User: The target is a rhodanese domain-containing protein from Alphaproteobacteria.

Target sequence: MDCVWLNSNLHNANVRIFDCSTFLNYTDDHPTKPYDVVSGFSEYKKAHIPNSAFLDLQNSFSKKGSAYSFTLPELTELAVAFQHEGVGNNCHVILYSRNGIQWATRFWWMLYVVGYKKVSILNGGFQEWLNLGLQQRLK

Starting nanobody, numbered sequentially along the chain: EVQLVESGGGLVQPGGSLRLSCAASGGTISNSFMGWFRQAPGKEREFVAAIDVELGGTAYADSVKGRFTISADNSKNTAYLQMNSLKPEDTAVYYCAKAKWYGGLDWGQGTLVTVSS

Model: All structures and outcomes here are a structural model's predictions, plausible but not confirmed by measurement.

User: The first step changes the binder's L to V at position 105, in CDR3. The leucine rests against the target's W108, W109 and Y112. What happens?

Model: The modelled interface improves, and the change is kept. V105 holds on to W108 and Y112 but leaves W109, while the binder's L55 loses contact with the target's L24. A compact hydrophobic side chain may fit this aromatic patch more easily.

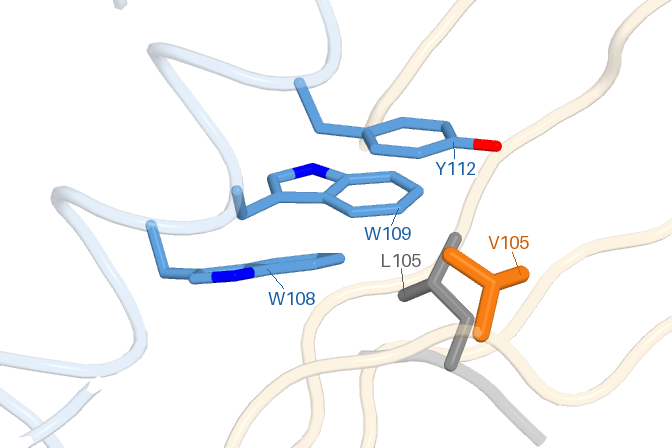
L to V at position 105, with the old side chain gray, the new one orange, and target residues W108, W109 and Y112 blue. Only one of the repeated predictions is pictured each time, with dashes for its possible hydrogen bonds; only those that persist from model to model count as bonds in the text.

User: What about Y to P at position 102, where the CDR3 tyrosine contacts the target's I101 and N123?

Model: Predicted binding is far weaker than for the best design so far, so Y102 stays. The model cannot place this variant reliably. Proline restricts the backbone and may distort the loop.

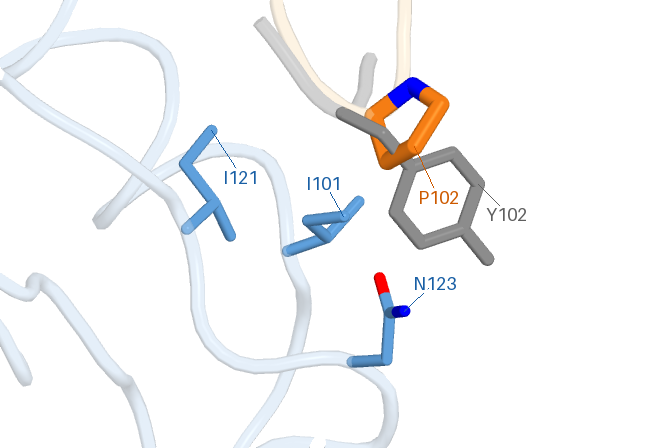
Y to P at position 102, with target residues I101, I121 and N123.

User: G104 in CDR3 only grazes the target's W108. How does G to Q at position 104 fare?

Model: It is a much poorer predicted binder and is dropped. No dependable binding arrangement emerges. Perhaps the loop needs glycine's flexibility, or lacks room for a side chain.

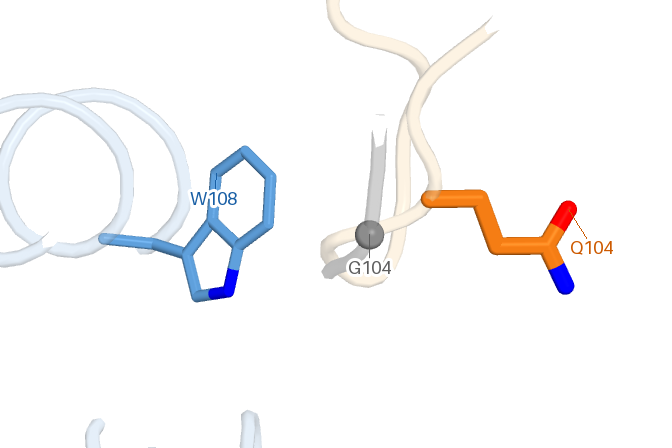
G to Q at position 104, beside the target's W108.

User: Next is W to L at position 101 in CDR3. The tryptophan lies against the target's I101 and Q102, and its backbone hydrogen-bonds to T105.

Model: Predicted binding is stronger, and L101 joins V105 in the best design so far. Leucine keeps the I101 contact and the hydrogen bond while giving up Q102. It probably supplies enough nonpolar surface for I101, with less bulk to accommodate.

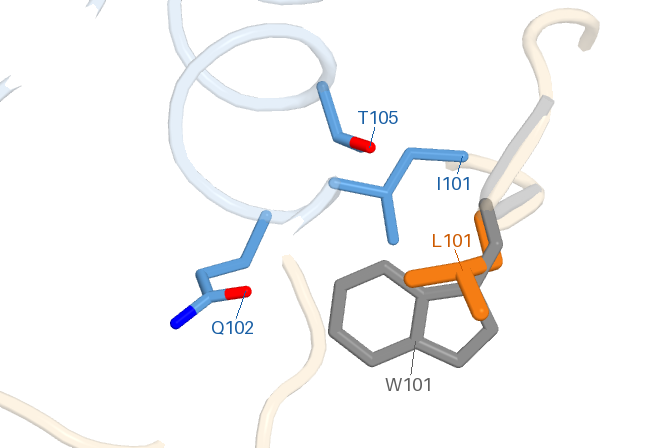
W to L at position 101, with target residues I101, Q102 and T105.

User: And G to T at position 56? This CDR2 glycine has no lasting contact with the target.

Model: The modelled interface is essentially unchanged, and G56 stays. Threonine finds no lasting partner either, which probably explains why it matters so little.

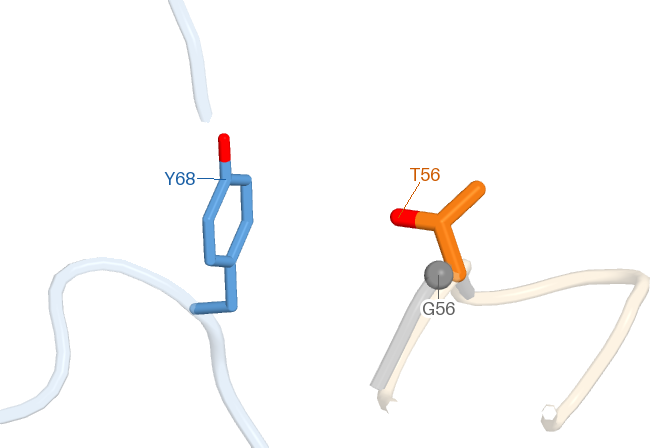
G to T at position 56, with the target's Y68.

User: In CDR1, G35 brushes the target's W109. What does G to Y at position 35 do?

Model: The design is far less likely to bind, by the model, and the change is discarded. Its placement on the target is uncertain. A large ring plausibly takes up space that W109 needs.

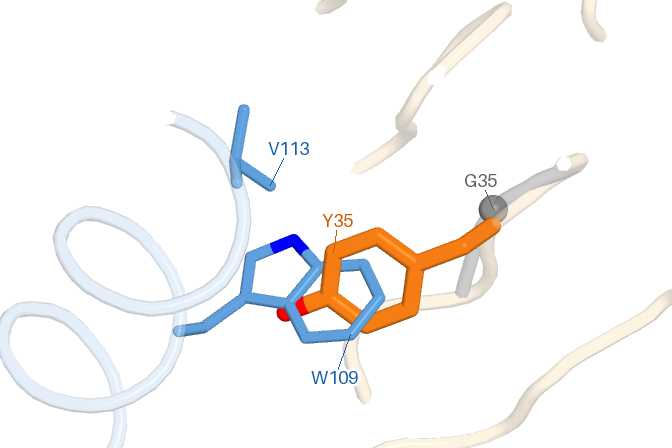
G to Y at position 35, overlaid on the earlier design's pose, with target residues W109 and V113.

User: What about Y to V at position 102? In the best design so far, this tyrosine leans on the target's I101.

Model: The modelled interface deteriorates, so tyrosine remains. Valine also contacts I101, so the contacts do not explain the loss. Its branching close to the backbone may constrain the loop, a milder version of proline's suspected effect.

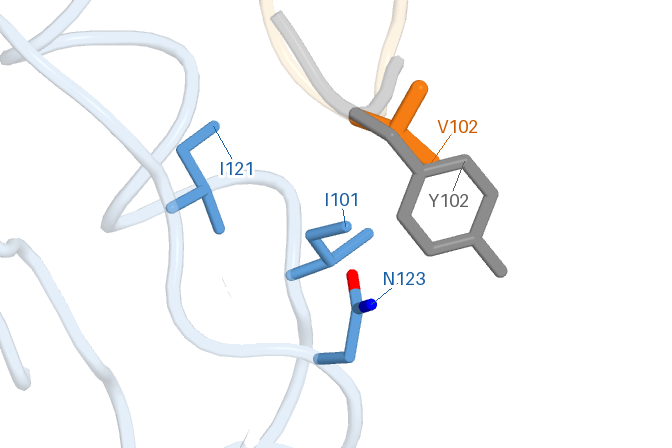
Y to V at position 102, with target residues I101, I121 and N123.

User: D52 in CDR2 forms a salt bridge with the target's R106. What follows from D to E at position 52?

Model: Predicted binding is weaker, and D52 is retained. Glutamate still makes the salt bridge, so charge alone seems insufficient. The shorter aspartate may meet R106 with better geometry.

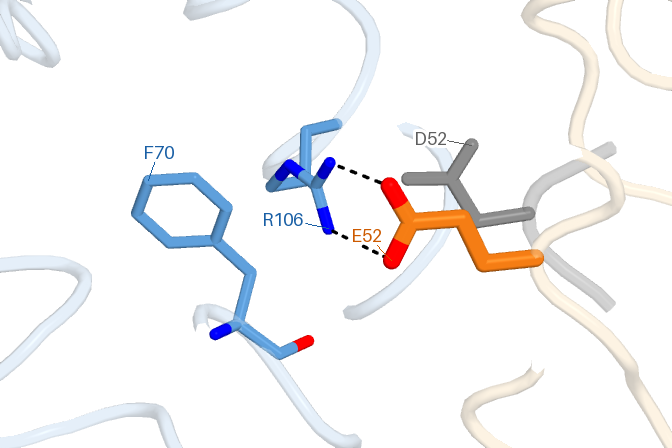
D to E at position 52, with target residues F70 and R106.

User: This step pairs F to W at position 33, in CDR1, with V to K at position 105. F33 contacts the target's T105, R106 and W109, while V105 sits against its W108 and Y112.

Model: The pair makes a far poorer predicted binder, and neither change is kept. The model finds no convincing complex. Tryptophan may crowd its site, or lysine may bury a charge in a hydrophobic patch, but the effects cannot be separated.

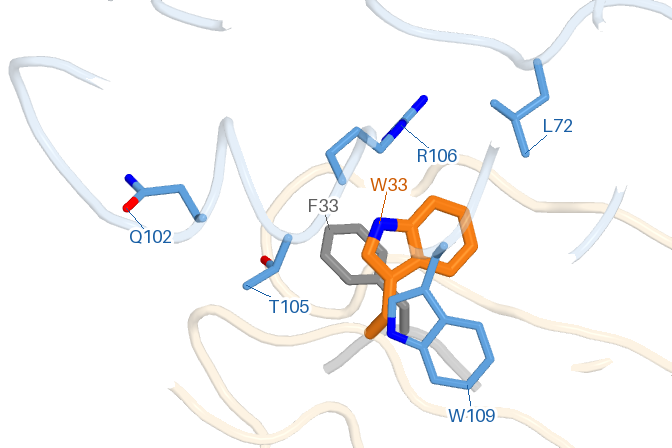
F to W at position 33, with target residues including T105, R106 and W109.

User: How about L to Q at position 101? The leucine touches the target's I101, with a backbone hydrogen bond to T105.

Model: The modelled interface deteriorates sharply, so L101 stays. Glutamine preserves both interactions, which suggests that side-chain chemistry is the issue. A polar amide is likely a poor partner for the target's nonpolar I101.

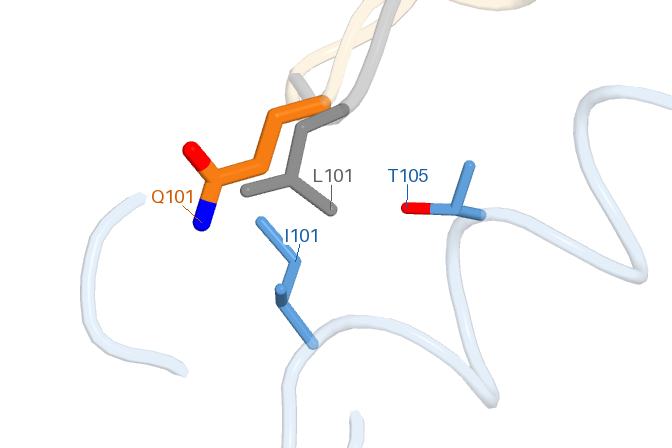
L to Q at position 101, with target residues I101 and T105.

User: In CDR2, L55 rests on the target's F70. What does L to F at position 55 bring?

Model: By the model, this design is more likely to bind, and F55 is carried forward. It keeps F70 and also reaches the target's Y35. The broader ring probably suits these aromatic neighbours.

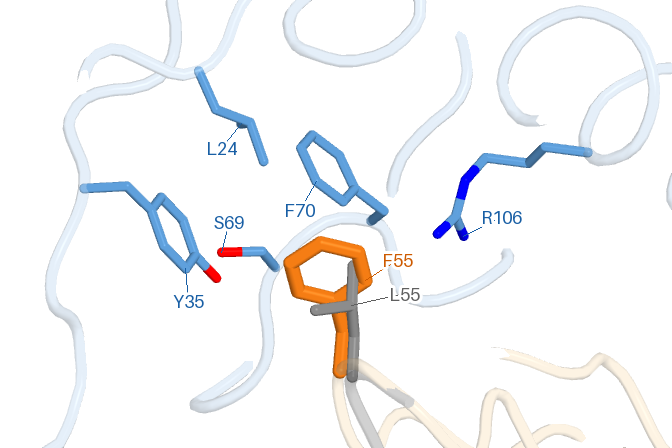
L to F at position 55, with target residues including L24, Y35 and F70.

User: Next comes K to R at position 100, a CDR3 residue in only glancing contact with the target's T105.

Model: Predicted binding is about the same, and K100 remains. Arginine also just skims T105, so exchanging positive side chains here appears to matter little.

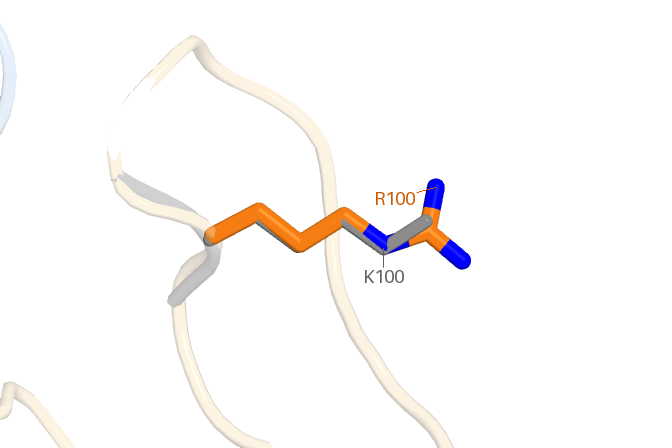
K to R at position 100, with no target residue near enough to draw.

User: And Y to A at position 102, where tyrosine still lies against the target's I101?

Model: The design is about as likely to bind, by the model, and Y102 stays. Alanine makes only faint contact with the target's I101 and I121. The ring therefore seems dispensable, supporting the idea that proline and valine disturb the loop's shape.

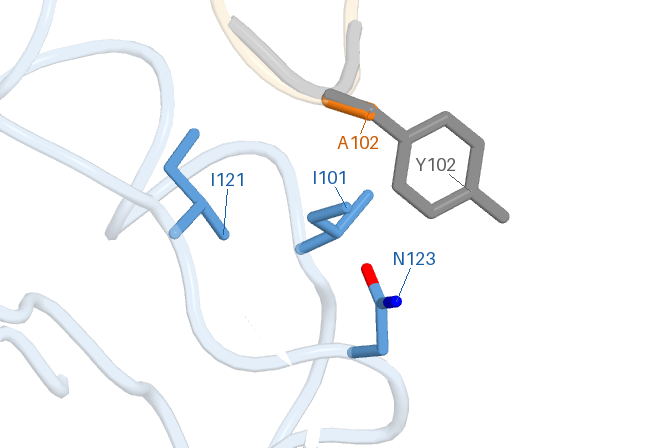
Y to A at position 102, with target residues I101, I121 and N123.

User: G57 in CDR2 lightly touches the target's Y68 and T71. What happens with G to I at position 57?

Model: Predicted binding is much weaker, so glycine is kept. Isoleucine presses against the target's F70 and T71, but closer contact need not mean a better fit. It may crowd that target loop or strain CDR2.

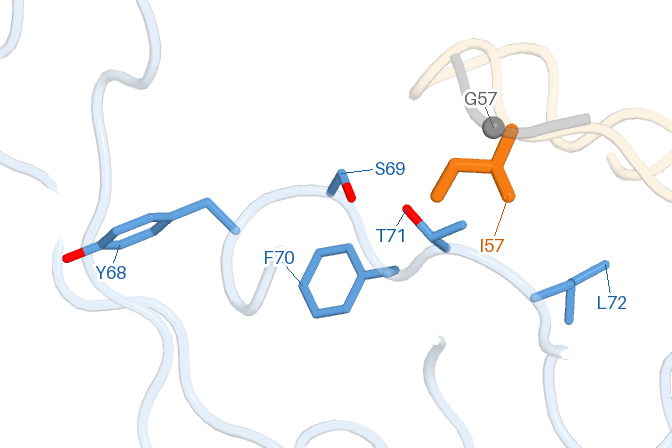
G to I at position 57, with target residues including Y68, F70 and T71.

User: What about F to L at position 33 together with A to G at position 59? F33 meets the target's T105, R106 and W109, and A59 in CDR2 sits on its L72.

Model: The modelled interface improves, and both changes are kept. L33 has the same partners as phenylalanine, while G59 only grazes L72. The binder's E54 gains a salt bridge with the target's R106, and its A50 loses contact with W109. Reduced bulk may let the binder settle differently, though neither change can be credited alone.

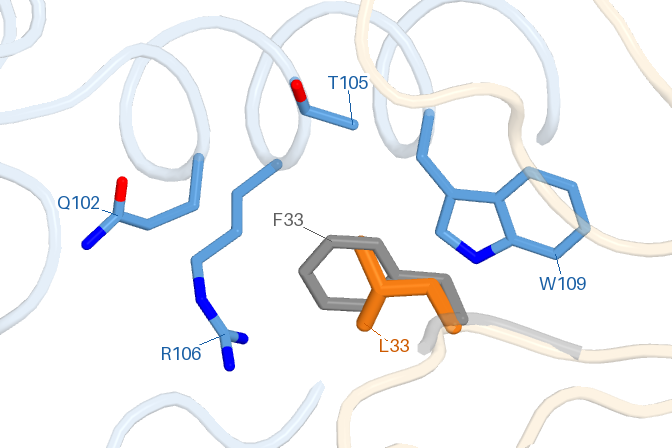
F to L at position 33, with target residues Q102, T105, R106 and W109.

User: Which design is best overall, and what does this target want from a binder?

Model: The best design is: EVQLVESGGGLVQPGGSLRLSCAASGGTISNSLMGWFRQAPGKEREFVAAIDVEFGGTGYADSVKGRFTISADNSKNTAYLQMNSLKPEDTAVYYCAKAKLYGGVDWGQGTLVTVSS

It carries L33, F55, G59, L101 and V105. It is a far better predicted binder than the starting nanobody, and the model is confident in its interface.

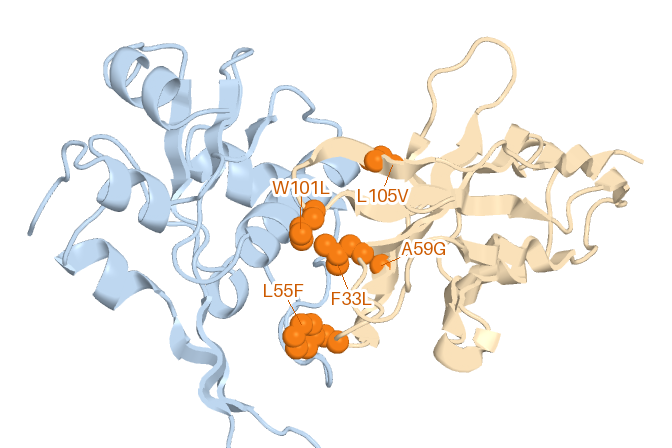
The final complex, with the target pale blue, the binder pale orange, and side chains that differ from the start as orange spheres.

The predictions favor hydrophobic side chains of moderate size against the target's helices: binder V105 on W108 and Y112, L101 on I101 with a backbone hydrogen bond to T105, and L33, tested only alongside G59, on T105, R106 and W109. The binder's small A97 and A99 also meet W109, while its framework aromatics extend the surface, F37 and W107 on Y112, and F47 on L75 and V113.

In CDR2, they favor an aromatic ring at position 55, beside the target's Y35 and F70, and acidic partners for its R106, supplied by E54 and the short D52. The binder's K65 pairs with the target's E74, though the like-charged binder residue D62 remains close by.

The predictions argue against large side chains in place of the binder's G35, G57 and G104, a polar residue such as glutamine at 101, proline or valine at 102, glutamate at 52, and tryptophan at 33 combined with lysine at 105.